Client: My target is an SH3b domain-containing protein from a Betaproteobacteria bacterium, paired with a 65-residue minibinder.

Target: MAQRALQTLAASPALWAALFATLGAALCPALGTNTADAAEFRSTSEAAVLYDAPSIKSKALYALGRDYPLEVIVNVEGWLKVRDAAGTVAWIEKRSVGDKRMLTVRGATADVLAQPEASAAVVFKAEQNVLLELVDPSYPTTTPGWAKVRHRDGQTGYVKIAQVWGL

Starting binder: MKFINAIKFKKGVDVDLTKKGDTLIFKITKDDKSFTLEVNFDEAQRNSYKDVEKEIEEKLKELEK

Backbone model:
Amino acid sequence: MAQRALQTLAASPALWAALFATLGAALCPALGTNTADAAEFRSTSEAAVLYDAPSIKSKALYALGRDYPLEVIVNVEGWLKVRDAAGTVAWIEKRSVGDKRMLTVRGATADVLAQPEASAAVVFKAEQNVLLELVDPSYPTTTPGWAKVRHRDGQTGYVKIAQVWGL
Amino acid sequence: MKFINAIKFKKGVDVDLTKKGDTLIFKITKDDKSFTLEVNFDEAQRNSYKDVEKEIEEKLKELEK
Repeated sequence: MAQRALQTLAASPALWAALFATLGAALCPALGTNTADAAEFRSTSEAAVLYDAPSIKSKALYALGRDYPLEVIVNVEGWLKVRDAAGTVAWIEKRSVGDKRMLTVRGATADVLAQPEASAAVVFKAEQNVLLELVDPSYPTTTPGWAKVRHRDGQTGYVKIAQVWGL
Repeated sequence: MKFINAIKFKKGVDVDLTKKGDTLIFKITKDDKSFTLEVNFDEAQRNSYKDVEKEIEEKLKELEK
């Protein structure tokens, strides 16, 4: 039992009752941890490389430009484990990631509208993979279903959250 | 509107990356043969991952000849 406990977790049955209670307690607090599972979205602040491990000596998988949208999954010293819109999971140097929130268009196109309503005038059409800066991170409370975005050329508007990745 | 994409490296190649300003310089090595490719990533989003990946694939084919 002691070696199986060590295999399963660092501290299994040397303290059998405590390990069972600890395991049970870990399962019980899922409600609190679920509220802490809000996605953390960032973007690259410079050209960067995605690696298969948290080391510059590991295999380089992708090269990214600036403002590439990323979801942060794991944060360790010097490195982030991230996911992109294509579902790629890899490691990136923390120094290459900033706090700017970037979204990307996931379908063929997305209409960016003047107001957060379906009947509003189209300001511009964003093609697939176009990058849009999230202007208002409070979108769930101020404009439900819509994200206020800015294109690099300075145009702003509202896009349906279902048409973008990075929220 | 223009696209900004990732450049995917094929399996079986080694990639060394050097940054020089807004330019990434890739040294791509396969089977002890190598070539260098420069990619300028800037705010104007002038590079497409498909165009760069196609160039890499073409250069890899030339190495295998």

Where is the site?

Consultant: It centers on the target's strand from Leu61 to Leu64, which pairs with the binder's first strand. Target Ala47, Val49, Arg66, Tyr68 and Arg152 lie around it. All structures and outcomes here are model predictions, untested by experiment.

Client: The best design so far is the incumbent. What is the net effect of binder edits Phe3 to Glu, Ala6 to Lys and Phe41 to Met?

Consultant: A large predicted gain in binding. Lys6 adds packing on target Leu64 and a salt bridge to Asp84. Met41 trades target Gly65 for Ala47 and Ala63, while position 3 remains peripheral. No edit can take sole credit, and all carry forward.

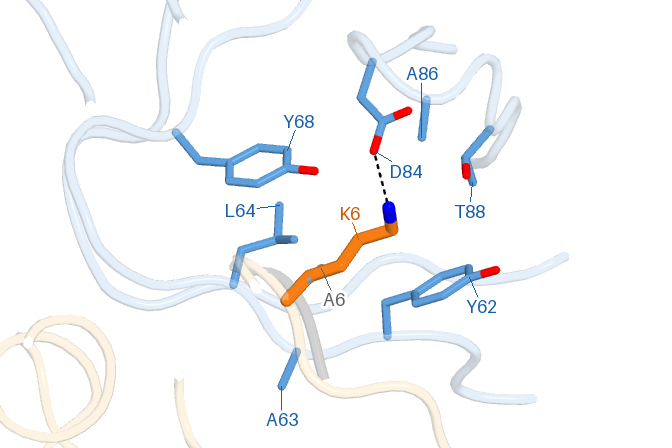
Ala6 to Lys near target Tyr62, Leu64 and Asp84, with the old side chain gray, the new orange and target residues blue. Only one of the repeated predictions is pictured each time, with dashes for its possible hydrogen bonds; only those that persist from model to model count as bonds in the text.

Client: Should I prioritize Val15 to Ile, Asp22 to Gly and Phe26 to Glu?

Consultant: No, predicted binding falls sharply. Gly22 gives up a salt bridge to target Arg66, and Glu26 loses the packing on target Ala63. A charge probably suits that nonpolar spot poorly.

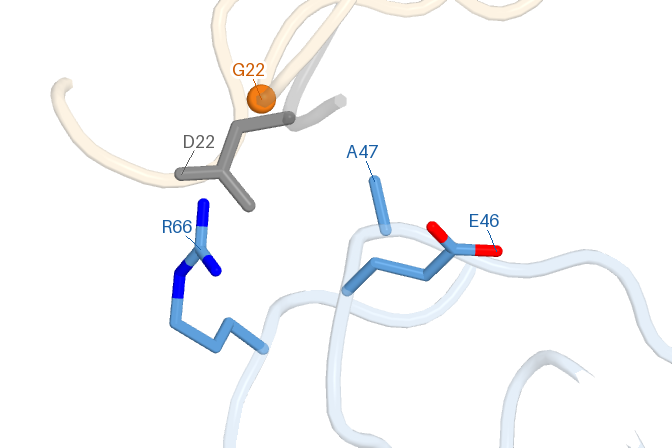
Asp22 to Gly near target Ala47 and Arg66.

Client: Evaluate Lys6 to Ala, Lys50 to Leu and Asp51 to Asn.

Consultant: Predicted affinity decreases. Ala6 keeps target Tyr68 but no longer reaches Tyr62, Leu64 or Asp84. Binder positions 50 and 51 make no lasting contact, though they could matter indirectly.

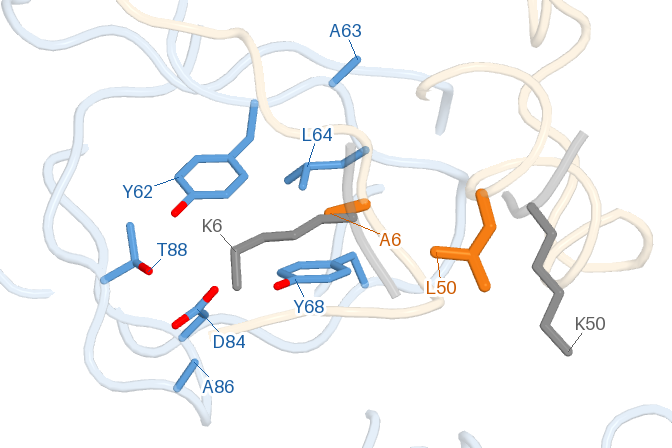
Lys6 to Ala and Lys50 to Leu, with target Tyr62, Tyr68 and Asp84.

Client: Does Glu3 to Pro improve binding?

Consultant: No, predicted binding is much worse, with no reliable placement on the target. Glu3 only brushes target Asn129 and Val130, so contacts explain little. Proline may restrict the loop's backbone.

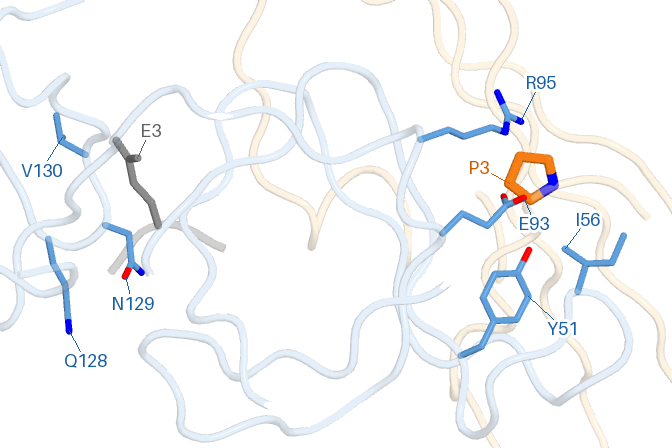
Glu3 to Pro, overlaid on the incumbent's pose, near target Asn129 and Val130.

Client: With Lys6 to Leu, Phe9 to Leu and Gln45 to Glu, would the binder hold more firmly?

Consultant: No, far less firmly in the model. Leu6 preserves the packing but cannot pair with target Asp84. Leu9 loses target Ala63, and Glu45 loses the hydrogen bond to target Arg152, despite its complementary charge.

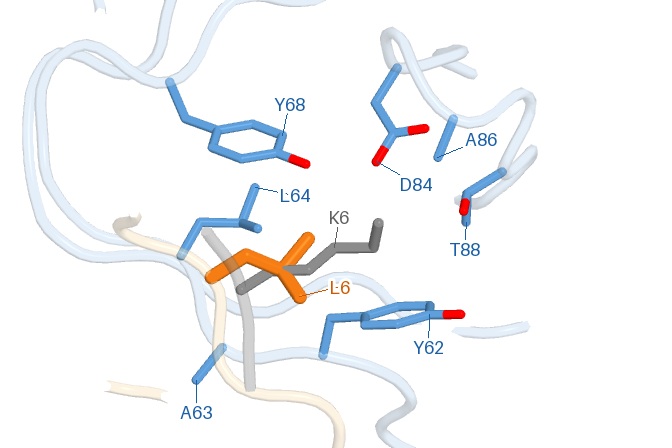
Lys6 to Leu near target Tyr62, Leu64 and Asp84.

Client: What is the net effect of Val13 to Asn, Asp22 to Thr and Gln45 to Asn?

Consultant: A large predicted loss, with the pose left uncertain. Threonine lacks the charge that pairs with target Arg66, and the shorter Asn45 may fall short of target Arg152.

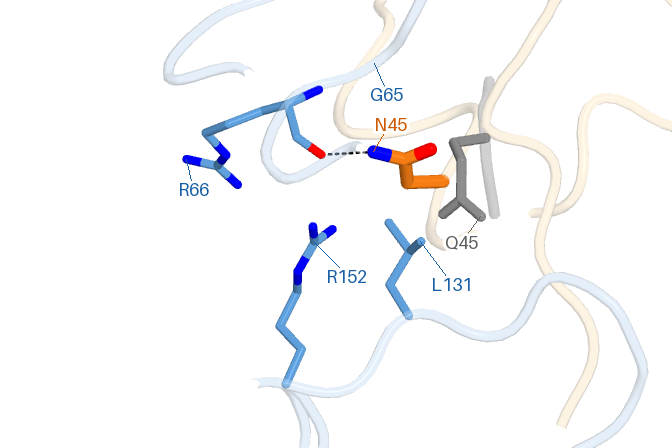
Gln45 to Asn near target Arg66 and Arg152.

Client: Should I prioritize Phe9 to Leu, Lys19 to Leu and Asp22 to Ser?

Consultant: No, expected binding drops steeply, and no dependable pose emerges. The step removes Phe9's ring and the charges that pair with target Glu46, Glu93 and Arg66. Their shares of the loss are unresolved.

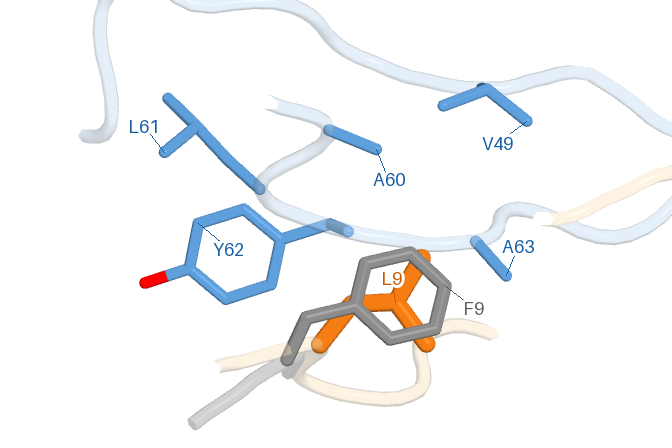
Phe9 to Leu near target Ala60, Leu61, Tyr62 and Ala63.

Client: Evaluate Glu3 to Pro, Ile7 to Val and Leu17 to Tyr.

Consultant: Predicted affinity decreases greatly, without a trustworthy pose. Pro3 does that alone, so we learn little about shortening Ile7, whose backbone pairs with target Ala63, or putting a ring against target Val49.

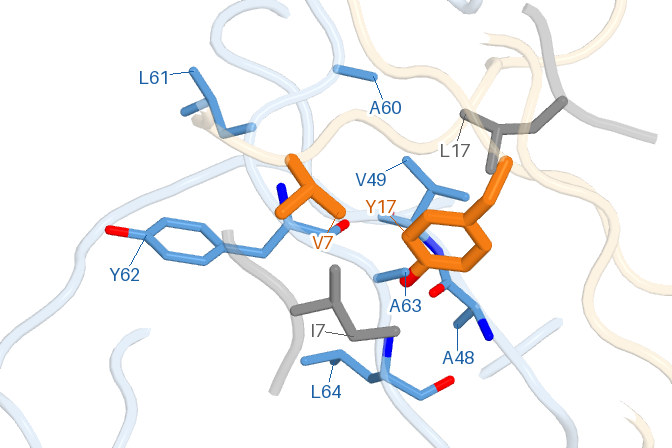
Leu17 to Tyr and Ile7 to Val, overlaid on the incumbent's pose, near target Val49 and Ala63.

Client: Does Phe9 to Asn improve binding?

Consultant: No, it makes modelled binding far worse, and the binder sits differently. Phe9 covers the target from Ala60 to Ala63 and bonds to Leu61 through its backbone. Asn9 keeps none of this, suggesting the patch needs a sizable nonpolar side chain.

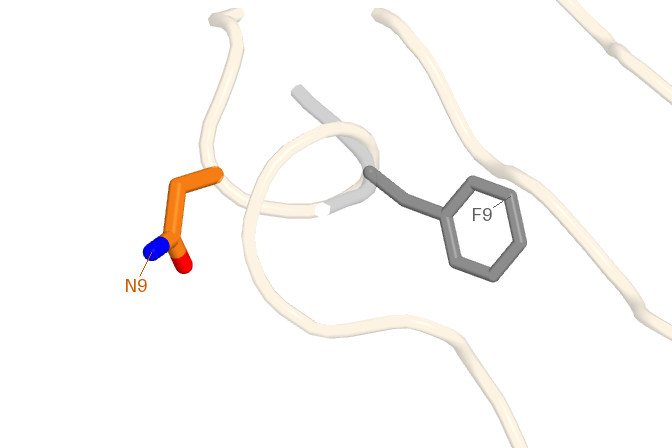
Phe9 to Asn, with the old binder overlaid on the variant's pose and no target residue near enough to draw.

Client: Would Lys2 to Ile, Phe9 to Tyr and Gln45 to Leu give a firmer hold?

Consultant: No, a much weaker predicted hold, with no convincing pose. Tyr9 brings a hydroxyl to a largely nonpolar patch, and leucine cannot replace Gln45's hydrogen bond to target Arg152. Either might contribute.

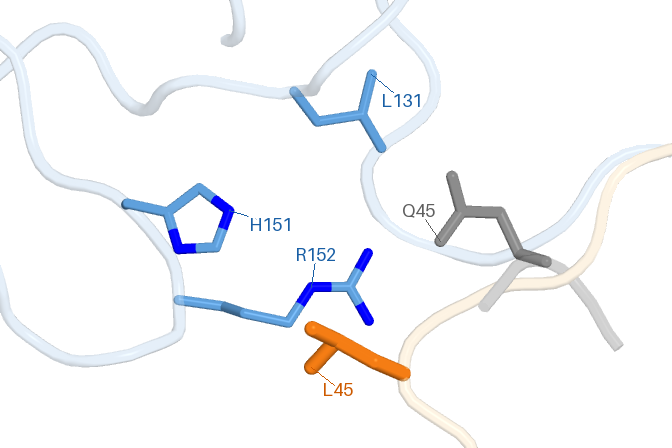
Gln45 to Leu, overlaid on the incumbent's pose, near target Leu131 and Arg152.

Client: What is the net effect of Lys6 to Phe, Leu17 to Met and Arg46 to Leu?

Consultant: A predicted net loss. Phe6 keeps target Tyr62 and Tyr68 but loses Leu64 and Asp84, while Met17 still meets target Val49. Removing binder Arg46's positive charge near target Arg152 evidently doesn't rescue the combination.

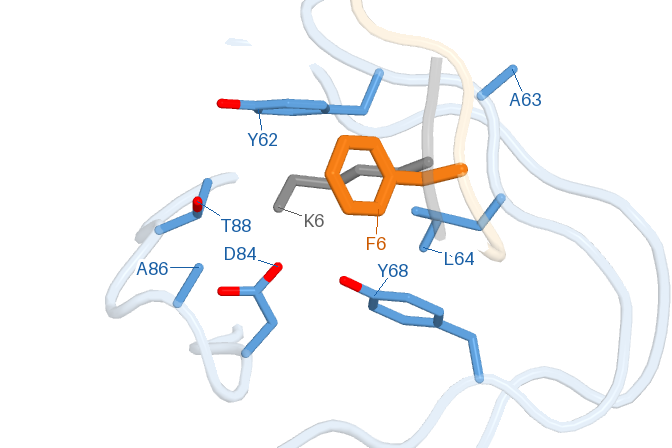
Lys6 to Phe near target Tyr62, Tyr68 and Asp84.

Client: Should I prioritize Asn5 to Met, Met41 to Tyr and Asp42 to Trp?

Consultant: No, computed binding falls heavily, and the placement becomes unreliable. Trp42 cannot replace the salt bridges to target Arg66 and Arg152, and Tyr41 may crowd target Ala47, Ala63 and Leu64.

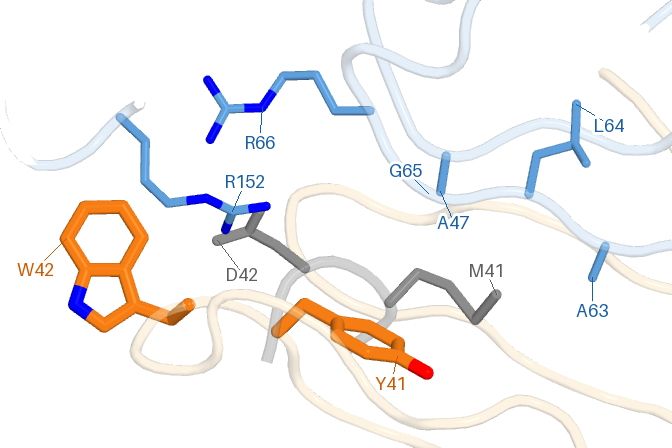
Met41 to Tyr and Asp42 to Trp, overlaid on the incumbent's pose, near target Leu64, Arg66 and Arg152.

Client: Evaluate Lys6 to Ala, Phe9 to His and Leu24 to Val.

Consultant: Expected affinity decreases. The binder shifts, Ala6 and His9 lose contact, and Val24 moves onto target Ala63. Ile7's backbone bond to that residue goes too. Like asparagine, histidine may be too polar at position 9.

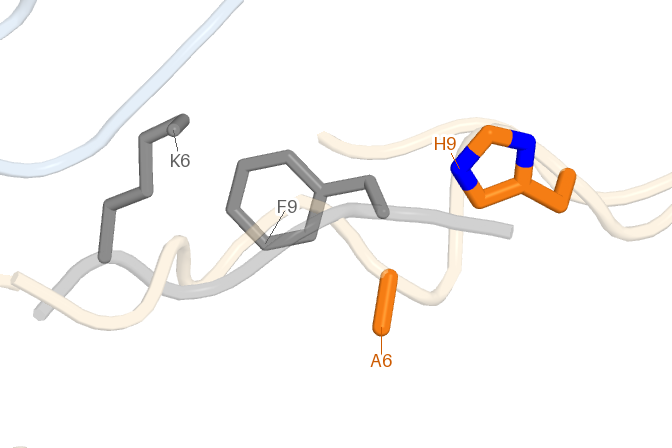
Lys6 to Ala and Phe9 to His, with the old binder overlaid on the variant's pose and no target residue near enough to draw.

Client: Does Leu17 to Ile improve binding?

Consultant: Yes, in the prediction, so Ile17 joins the incumbent. Both side chains rest on target Val49, so the contacts don't explain the gain. Isoleucine's branching near the backbone may suit the binder's strand better.

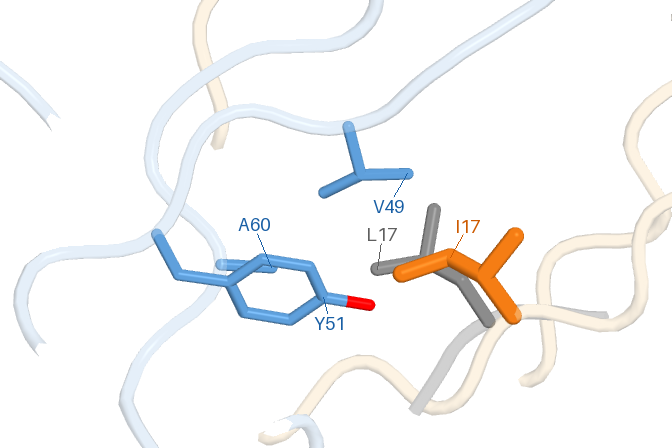
Leu17 to Ile near target Val49, Tyr51 and Ala60.

Client: Would Leu24 to Val make the hold firmer?

Consultant: No, it is predicted to loosen. The shorter valine only grazes target Ala47, which also loses its backbone bond to binder Gly21 and its packing with Met41. Lys19's salt bridge to target Glu93 disappears. Position 24 seems to need bulk.

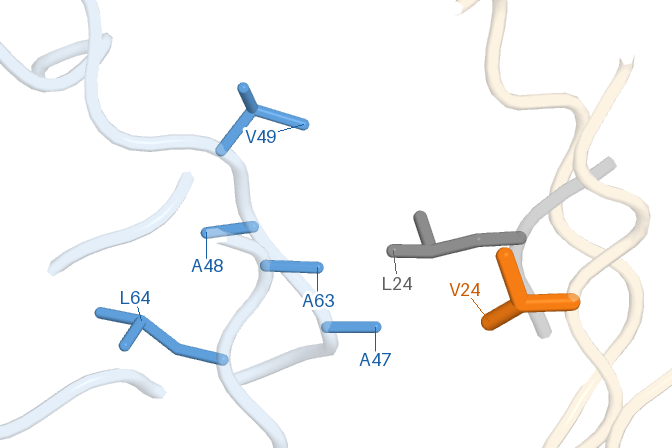
Leu24 to Val near target Ala47, Ala48 and Ala63.

Client: What is the net effect of Lys2 to Glu, Met41 to Arg and Gln45 to Glu?

Consultant: A large computed loss. Arg41 leaves target Ala47, Ala63 and Leu64 and settles beside Arg66, where like charges probably repel. Binder positions 42 and 45 both lose their bonds to target Arg152.

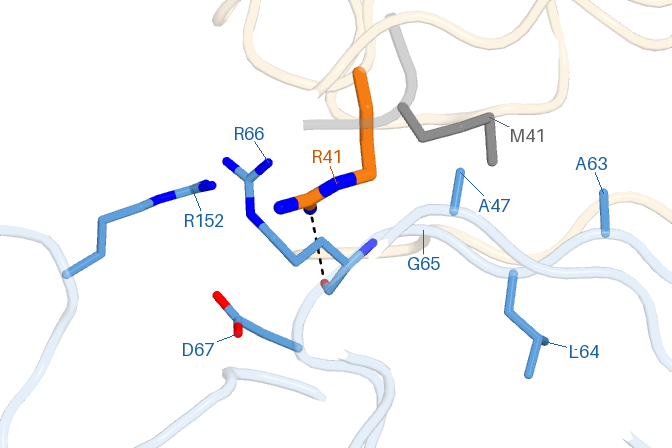
Met41 to Arg near target Leu64, Gly65 and Arg66.

Client: Should I prioritize Ile7 to Leu, Phe9 to Ile and Val15 to Ile?

Consultant: No particular reason; predicted binding is about unchanged, and the incumbent stays. Ile9 loses target Ala63, but Leu7 now packs there, perhaps compensating. Both backbone bonds to the target strand survive, so a ring at position 9 appears dispensable in this combination.

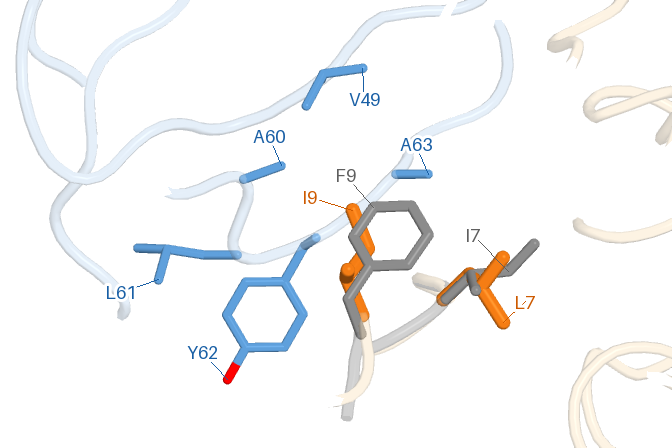
Phe9 to Ile and Ile7 to Leu near target Leu61, Tyr62 and Ala63.

Client: Evaluate Lys6 to Ala, Val13 to Ala and Leu24 to Phe.

Consultant: Predicted affinity increases, and all three carry forward. Phe24 extends its packing from target Ala47 to Ala48 and Ala63. The binder shifts, and its Asn5 bonds to the backbones of target Gly65 and Asn129. Ala6 forfeits the salt bridge to target Asp84, so that pairing appears optional. Phe24 plausibly drives the gain, but is never tried alone.

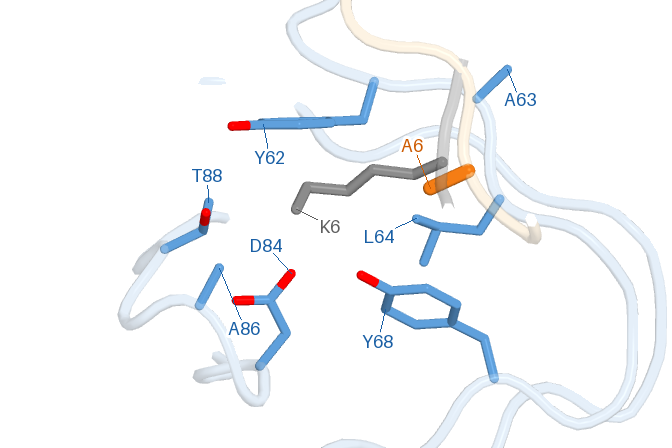
Lys6 to Ala near target Tyr62, Tyr68 and Asp84.

Client: Which design is best overall?

Consultant: That one, predicted to bind far better than the start, with a confidently modelled interface. It carries Glu3, Ala13, Ile17, Phe24 and Met41, with position 6 back at alanine.

Final binder: MKEINAIKFKKGADVDITKKGDTFIFKITKDDKSFTLEVNMDEAQRNSYKDVEKEIEEKLKELEK

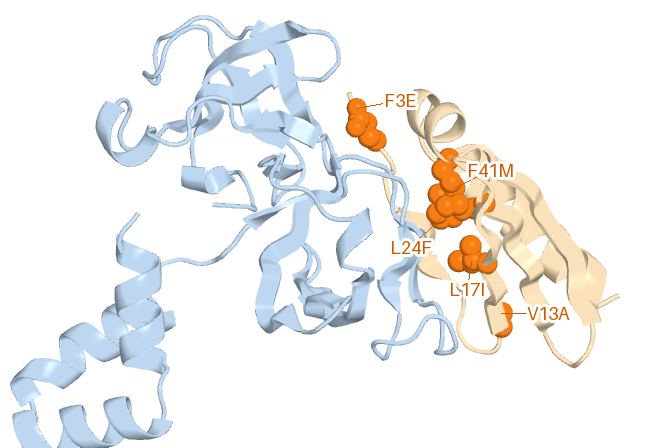
The final complex, with the target pale blue, the binder pale orange and side chains differing from the start as orange spheres.

Client: What does this target want from a binder?

Consultant: The predictions favor backbone pairing from binder positions 7 and 9 to target Ala63 and Leu61, surrounded by nonpolar side chains. That means Phe9, or Ile9 alongside Leu7, with Ile17 on target Val49 and bulky residues at 24 and 26 over target Ala47 and Ala63. Met41 also fits there.

Around this core, they favor keeping binder Asp22 and Asp42 acidic near target Arg66, Lys19 near target Glu93, and Asn5 and Gln45 for hydrogen bonds. They disfavor proline at 3, asparagine at 9 and valine at 24. Less certainly, since those edits come in groups, they disfavor glutamate at 26 and arginine at 41.